# Shaping a nanobody against NifQ

Our target is the nitrogen fixation protein NifQ, from Pseudomonadota: MSDADLLLRREELQQRILAHARGQANDALLAKMLASRALGLGELPSDLGLGMAGFAAMLERHFPGLRWSLEDDARHADRYAELEELVALMLEHVATPDIEVVAMARIVAAACMGGNHLWEDLGLWKRADLTELMTRNFPALAEKNNRDMKWKKFLYKQLCLREGIYICRAPSCEVCADYAKCFEPKE

Our starting binder is a nanobody of 120 residues: QVQLVETGGGLVQAGGSLRLSCAASGNNASSYAIGWFRQAPGKQRELVAAIGPGGVELYADSVKGRFTISRDNTKGSVYLQMNSLKPEDTAVYYCAAFNPRYGFDNPDYWGRGTQVTVSS

In silico complex, binder last:
């Protein structure tokens, strides 16, 4: 299958998912991630990191009546403690977490286990989609990352600072070869 | 509390069909997602299909196109229509209820199970 064919199929699948949408703010982003995962794109597990019950609940909130198949996917299961630390970090920056923000935090944390840019591992279609996701769901964190640092580096940096540890636990240490650039302003 | 009672299990030849029924009763039973799980000897219990109160249908990839889950809100029953049965579908089938609010992979209530045996 060519890359152009794959992108077209992804768009078609997103539209079929959105046909079930209730018009909620995260519908389009979730549909993109679901479409990408169904086509083997990104690094999210089949249930997006929500577990079977949480995944079903998310589908019920956003895409009632959707028919979906769930693969047996244990991706990143050995990193569950790291995932929980990332979720806790993100939720500390939310004054009143609700079920939607908790779900979004778990999805983002699961994608952090991948080895690419966060927007790619989420199965989003461009960097701007990740900016929209973070600004909408985690505005306080987005304000802290006002220097346009790559989101995985930013999140792991915040986790290390909270624990008082210099060394970042990022999965791709080689992308930190020029570590000082993570702290330089873009402006 | 939600109570779940499975019926419809039995012995069937490969290629045949069975319909399992899960009668769900109790306070707020209609607000739960209902799922069918199965466990073959020596294997982990696995999801087969689930149906939510808003009509979402979720299927294991191994049964897609062969099994259909449905819900009768007037009777409080959930059905699993199993077609084109294979010997590997042999297992004890359990009905389970999920509270969708908690977002964890941990059903709140389980039925006692019903045996399905598919002979070659």
């Amino acid at each position: 299958m060519s890359d152009a064919d794959l992108l077209l199929r992804r768009e078609e699948l997103q539209q079929r998912i959105l046909a079930h949408a209730r018009g909620q703010a995260n519908d389009a982003l979730l549909a993109k991630m679901l479409a990408s995962r169904a086509l083997g794109l990104g690094e999210l597990p089949s249930d997006l990191g929500l577990g079977m019950a949480g995944f079903a609940a998310m589908l019920e909130r956003h895409f009632p009546g959707l028919r979906w198949s769930l693969e047996d996917d244990a991706r990143h299961a050995d990193r569950y403690a790291e995932l929980e630390e990332l979720v806790a970090l993100m939720l500390e920056h939310v004054a009143t977490p609700d079920i939607e923000v908790v779900a979004m935090a778990r999805i983002v944390a699961a994608a952090c286990m991948g080895g690419n840019h966060l927007w790619e591992d989420l199965g989003l279609w461009k960097r701007a989609d990740l900016t929209e996701l973070m600004t909408r769901n985690f505005p306080a964190l987005a304000e802290k990352n006002n220097r346009d640092m790559k989101w995985k580096k930013f999140l792991y940096k915040q986790l290390c600072l909270r624990e008082g540890i210099y060394i970042c636990r990022a999965p791709s240490c080689e992308v930190c070869a020029d570590y000082a650039k993570c702290f330089e302003p873009k402006e | 509390q939600v109570q779940l009672v499975e019926t419809g299990g039995g012995l069937v030849q490969a290629g045949g069909s069975l319909r399992l029924s899960c009668a769900a009763s109790g306070n707020n039973a209609s607000s739960y997602a209902i799922g069918w799980f199965r466990q073959a000897p020596g294997k982990q219990r696995e999801l087969v299909a689930a149906i939510g109160p808003g009509g979402v249908e979720l299927y294991a990839d191994s049964v897609k196109g062969r099994f259909t889950i449905s819900r009768d809100n007037t009777k409080g029953s959930v059905y699993l229509q199993m077609n084109s049965l294979k010997p590997e579908d042999t297992a004890v089938y359990y009905c389970a209820a999920f509270n969708p609010r908690y977002g964890f992979d941990n059903p709140d209530y389980w039925g006692r199970g019903t045996q399905v045996t598919v002979s070659s």

The site on NifQ runs along a helix from M52 to E60, through a loop, and into a strand from R67 to L70, with a second helix nearby. The nanobody's CDR2 loop pairs with that strand, backbone to backbone, while CDR3 and the framework meet the first helix. Numbering is sequential along each chain and follows no antibody scheme.

All the structures here are modelled, and every effect on binding is predicted from them rather than measured. Each candidate builds on the running best, initially the starting design.

## CDR2 and the end of the first helix

Against the running best, the V56->N/E57->D/F98->W variant loses heavily on predicted affinity. In the starting binder, V56 rests against target L59, E60 and P64, E57 forms a salt bridge with target R67, and F98 touches target M52. The variant cannot be placed reliably, so we can only suspect the added polarity, the shorter acid or the larger ring.

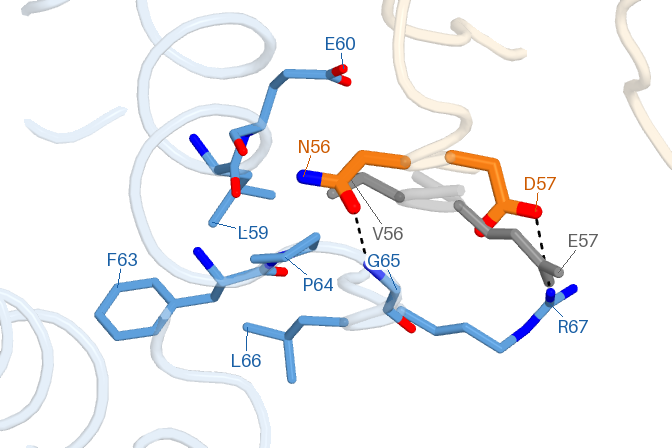
V56->N and E57->D, with old side chains in gray, new ones in orange, and target residues including L59, E60 and R67 in blue. These views use one predicted model apiece and draw its polar contacts as dashes; the description keeps to bonds found in a majority of the models.

With G52->M/P53->W/V56->I applied, binding is predicted to be sharply reduced. Binder G52 and P53 are compact residues beside target E60, and V56 lies against the adjoining loop. All three grow, and no dependable complex emerges, perhaps because this corner cannot hold so much bulk.

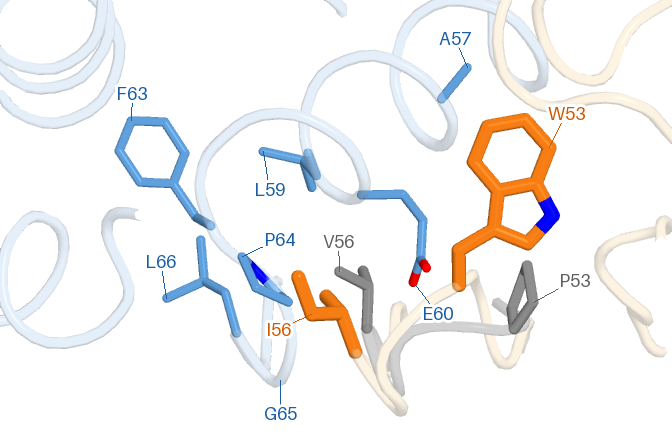
V56->I and P53->W, overlaid on the earlier pose, near target L59, E60 and P64.

Next is the binder carrying G52->R/P53->R/G55->S, which is expected to fall far short of the running best. Arginines beside the acidic target E60 might look attractive, but the variant finds no convincing placement. Their length may outweigh any charge benefit, or the turn at binder G55, which grazes target E60 and G65, may need glycine's flexibility.

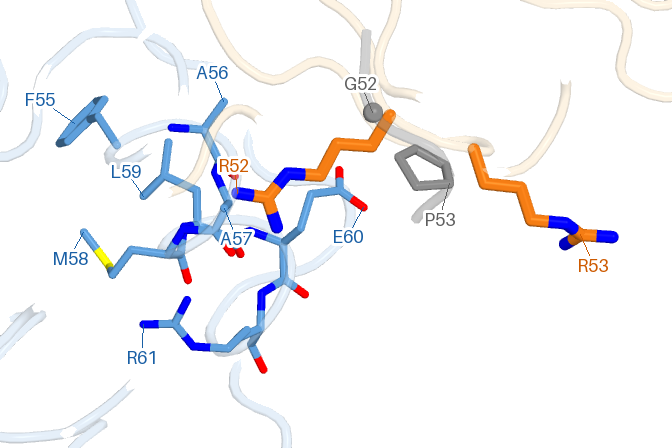
P53->R and G52->R, overlaid on the earlier pose, near target A56, A57 and E60.

## CDR3 and the two helices

Against the running best, F98->A/R101->F/D105->V likely loses on binding, by a wide computed margin. The changes remove the ring that covers target M52, along with charged side chains near target I99 and G51. Lost packing is a plausible cause, but there is no trustworthy structure to check.

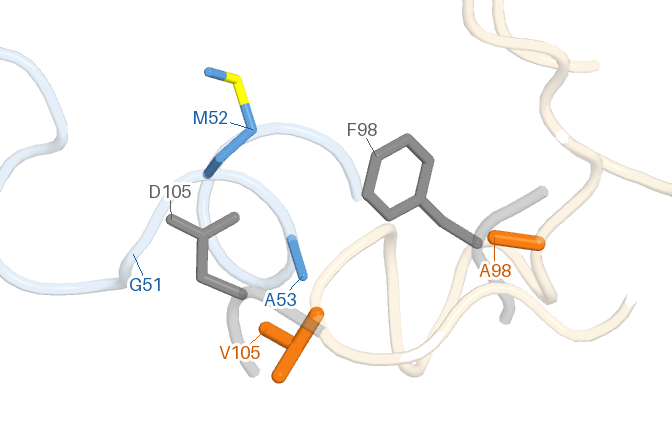
D105->V and F98->A beside target G51, M52 and A53.

Following N106->G, the binder is predicted to hold the target far more tightly. The asparagine has no lasting target contact, and the glycine only brushes target A53. The new packing appears at binder F104, which now meets I99, V102 and A103 on the target's second helix. Glycine may let CDR3 bend so that this ring reaches the hydrophobic patch. We carry the change forward.

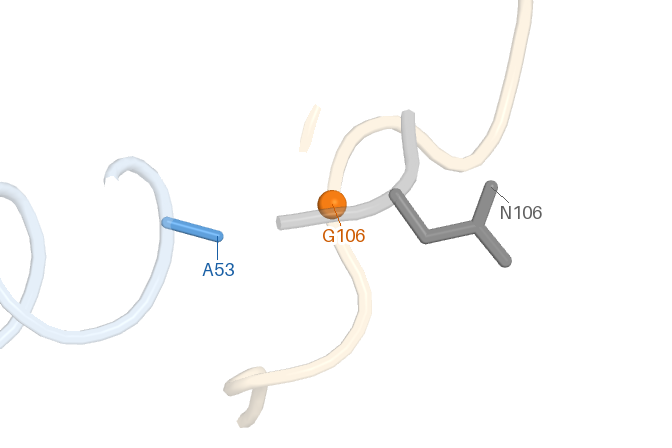
N106->G beside target A53.

Against the running best, the P53->R/F98->L/R101->K variant loses on predicted affinity. Binder F98 spans target M52, A53 and A56, whereas leucine reaches only A53. Binder G52 and R53 gain backbone hydrogen bonds to target E60, and K101 skims target I99 just as arginine does. The lost aromatic packing seems the likeliest cost.

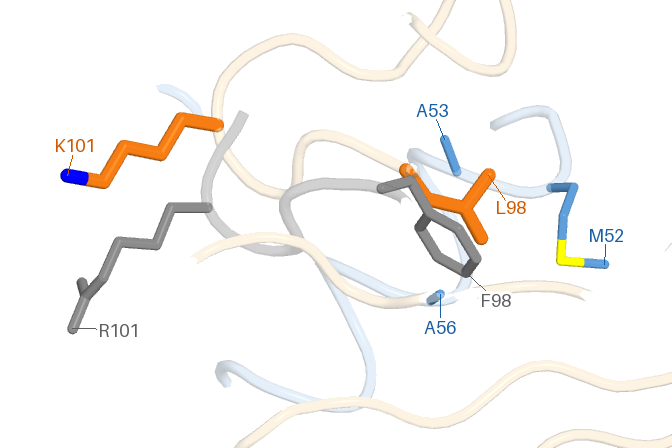
F98->L and R101->K, with target M52, A53 and A56.

## Both loops along the first helix

With V56->A/P100->L/G103->P applied, modelled binding is enhanced. Binder A56 gives up target P64 but keeps L59 and E60. Binder L100 retains proline's contact with target A57 and extends to E60. At binder position 103, proline trades a backbone hydrogen bond with target G54 for packing against target A53, G54, A57 and I99. The broader CDR3 contact may explain the gain, though no change is tested alone. We keep all three.

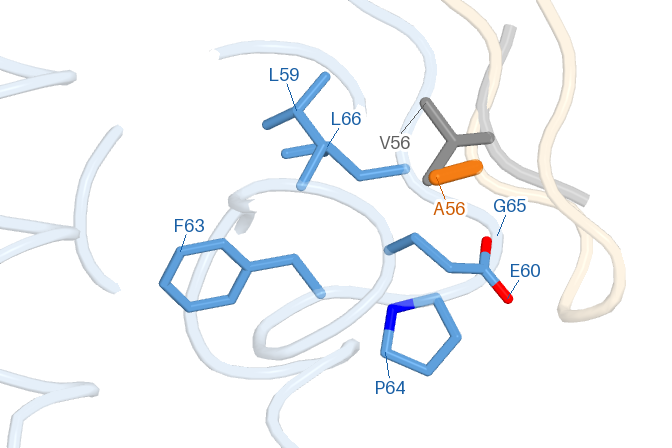
V56->A near target L59, E60 and P64.

Now take the binder carrying G52->A/A56->S/L58->I, which underperforms the running best in predicted binding. Binder A52 meets target E60, and S56 hydrogen-bonds to the backbone of target F63, G65 and L66. Binder A50 and L100 add packing too. However, binder position 56 lets go of target E60, I58 loses target W68, and F104 loses target I99. The new polar bonds may not repay the cost of taking serine out of water.

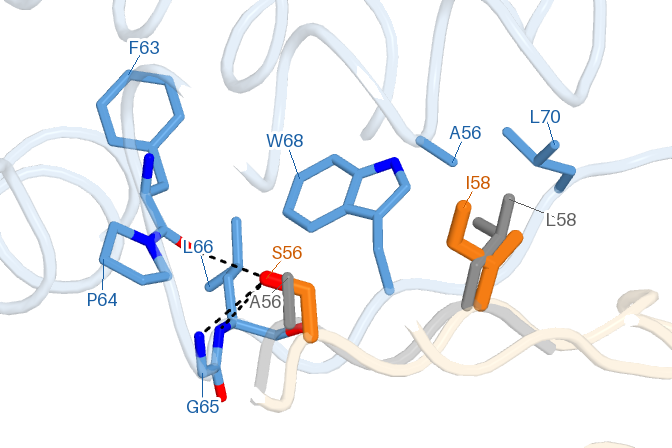
L58->I and A56->S, with target F63, G65, L66 and W68.

Against the running best, G52->K/G54->I/G106->L is expected to lose badly on binding. Binder G54 uses its backbone to bond with target E60 and G65, while G52 and G106 lie close to the first helix. Large side chains could crowd these spots or reshape the loops, and the variant has no reliable bound arrangement.

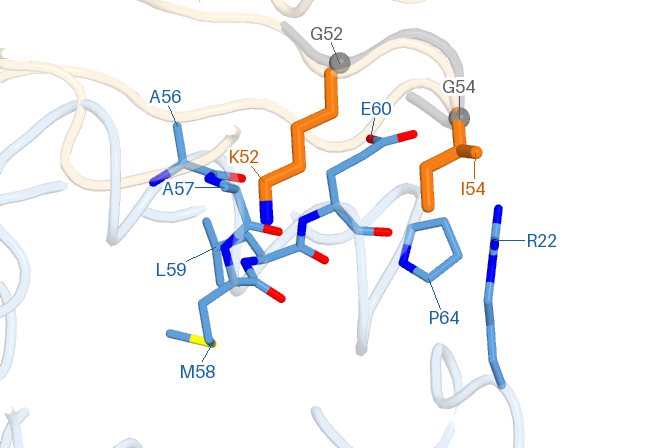
G54->I and G52->K, overlaid on the earlier pose, near target A56, E60 and P64.

Following D108->E, the binder is predicted to bind about as tightly as the running best. Neither acid makes a lasting target contact, and binder P103 slips off target A53 at no evident cost. The running best stays as it is.

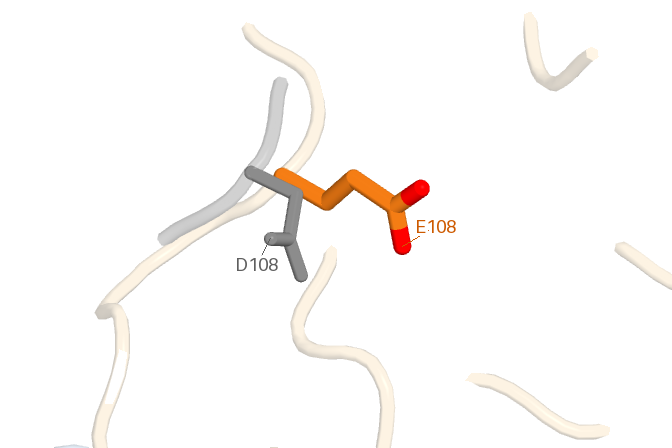
D108->E, with no target residue close enough to be drawn.

Against the running best, the G52->N/L58->I/D108->E variant wins on computed affinity. Where glycine only grazes target E60, binder N52 packs against target A56 and E60 and hydrogen-bonds to the backbone of that alanine, which binder L100 now touches too. In exchange, binder I58 loses target W68, F104 loses target I99, and binder A56 loses its backbone bond to target E60.

Asparagine is a plausible source of the gain, since D108->E alone is neutral and L58->I also appears in a losing candidate, but nothing isolates it. All three changes go forward.

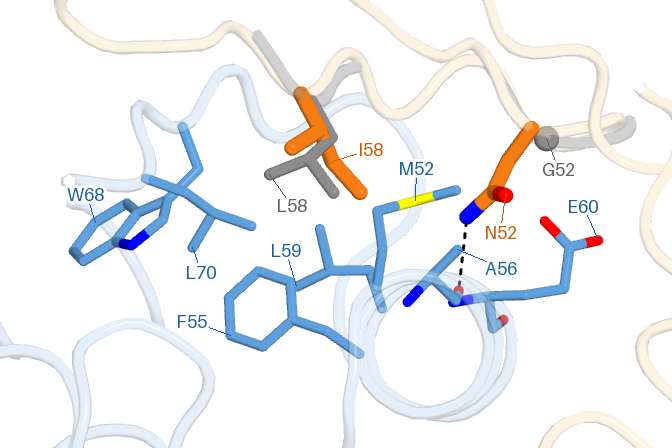
L58->I and G52->N, with target F55, A56, E60 and W68.

## The second helix, the strand and CDR2

With R101->K applied, predicted binding is maintained. Both positively charged side chains merely brush target I99, so there seems little to gain or lose. We keep the arginine.

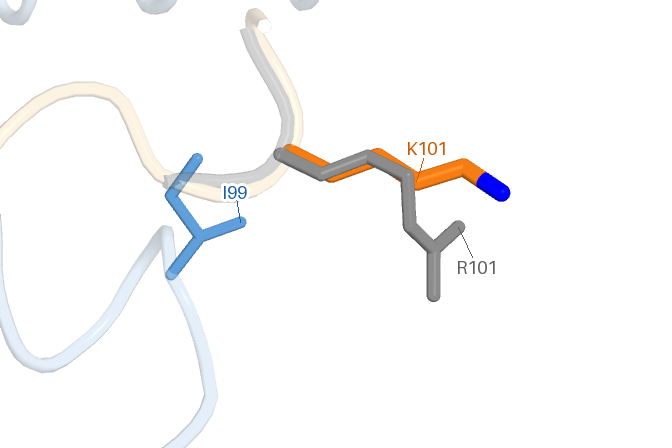
R101->K beside target I99.

Consider the binder carrying I58->L/Y59->N/L100->F, which falls far below the running best in modelled binding. Binder L58 regains target W68, and F100 touches the same residues as leucine. Binder N59 keeps the backbone pairing with target W68 and L70 and adds a hydrogen bond to S69. These contacts do not explain the loss. Tyrosine may support the nanobody's own structure, or phenylalanine may fit the helix less comfortably.

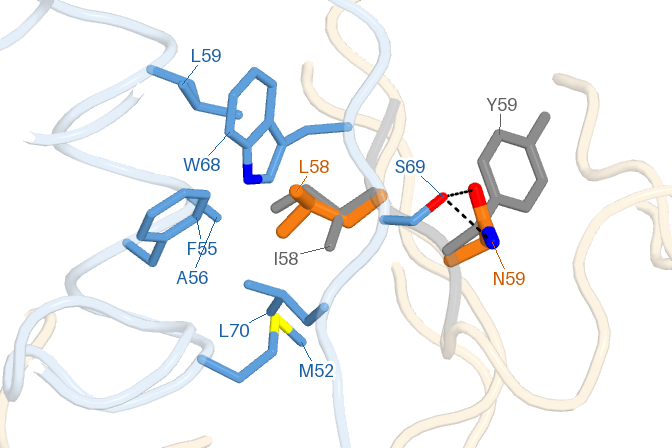
I58->L and Y59->N, with target W68, S69 and L70.

Against the running best, N52->Y/P53->K/Y59->W is predicted to lose heavily on binding. It replaces the amide bonded to target A56, the proline against target E60, and the tyrosine paired with the target strand. The resulting complex is too uncertain to read, though crowding at binder position 52 would fit the earlier candidates.

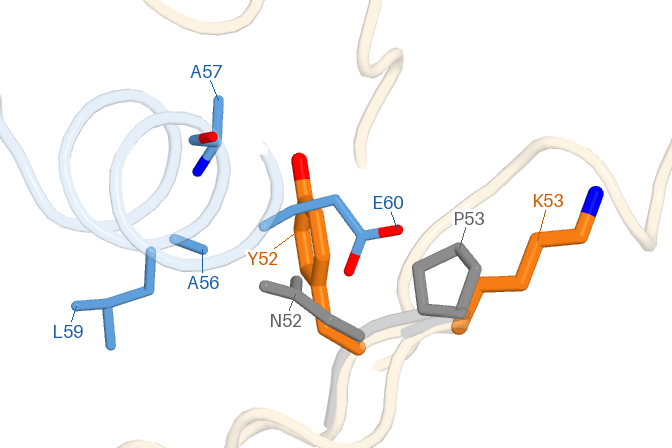
N52->Y and P53->K, overlaid on the earlier pose, near target A56, A57 and E60.

Following R101->L, the binder is expected to bind about as tightly as the running best. Leucine could in principle suit the hydrophobic target I99, but its contact is as glancing as arginine's. The change is not kept.

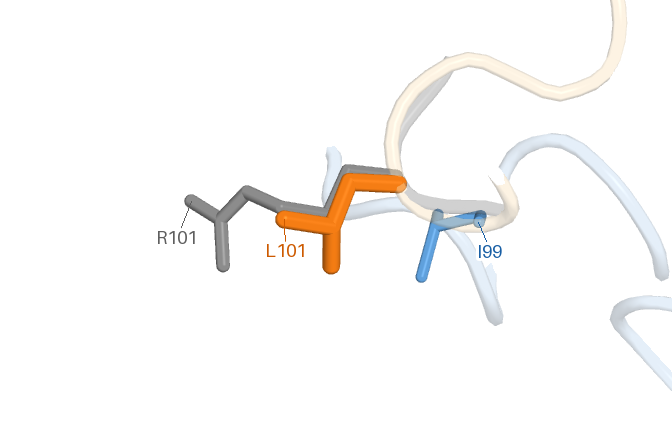
R101->L beside target I99.

## The whole interface

The best design overall combines G52->N/V56->A/L58->I/P100->L/G103->P/N106->G/D108->E. Its interface is modelled with confidence, and it is predicted to bind far better than the start.

Its sequence is: QVQLVETGGGLVQAGGSLRLSCAASGNNASSYAIGWFRQAPGKQRELVAAINPGGAEIYADSVKGRFTISRDNTKGSVYLQMNSLKPEDTAVYYCAAFNLRYPFDGPEYWGRGTQVTVSS

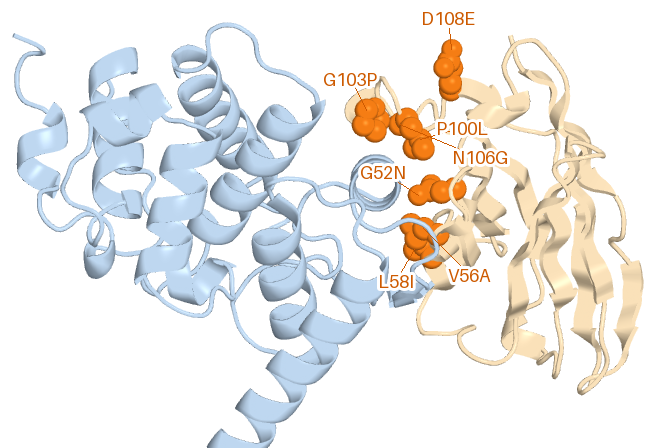
The final complex, with the target in pale blue, the binder in pale orange, and side chains that differ from the start as orange spheres.

So what does NifQ want from a binder? The predictions favor backbone pairing from binder E57, Y59 and D61 to target L66, W68 and L70, with an aliphatic side chain at binder 58 against target F55, L59 and L70. Near target E60, they favor a compact CDR2, with a small hydrogen-bonding amide at 52, proline at 53, glycine at 54 and alanine at 56.

In CDR3, they favor hydrophobic cover for the helices: F98 over target M52 and A53, L100 and P103 around target A57, and F104 against target V102, A103 and R106. Glycine at binder 106 has the clearest individual support, apparently by helping to position F104, while 101 and 108 tolerate the replacements tried alone.

The predictions argue against long or aromatic side chains at binder 52, bulk at G54 or G106, and replacing F98 or Y59, although each of these warnings comes from changes made in combination.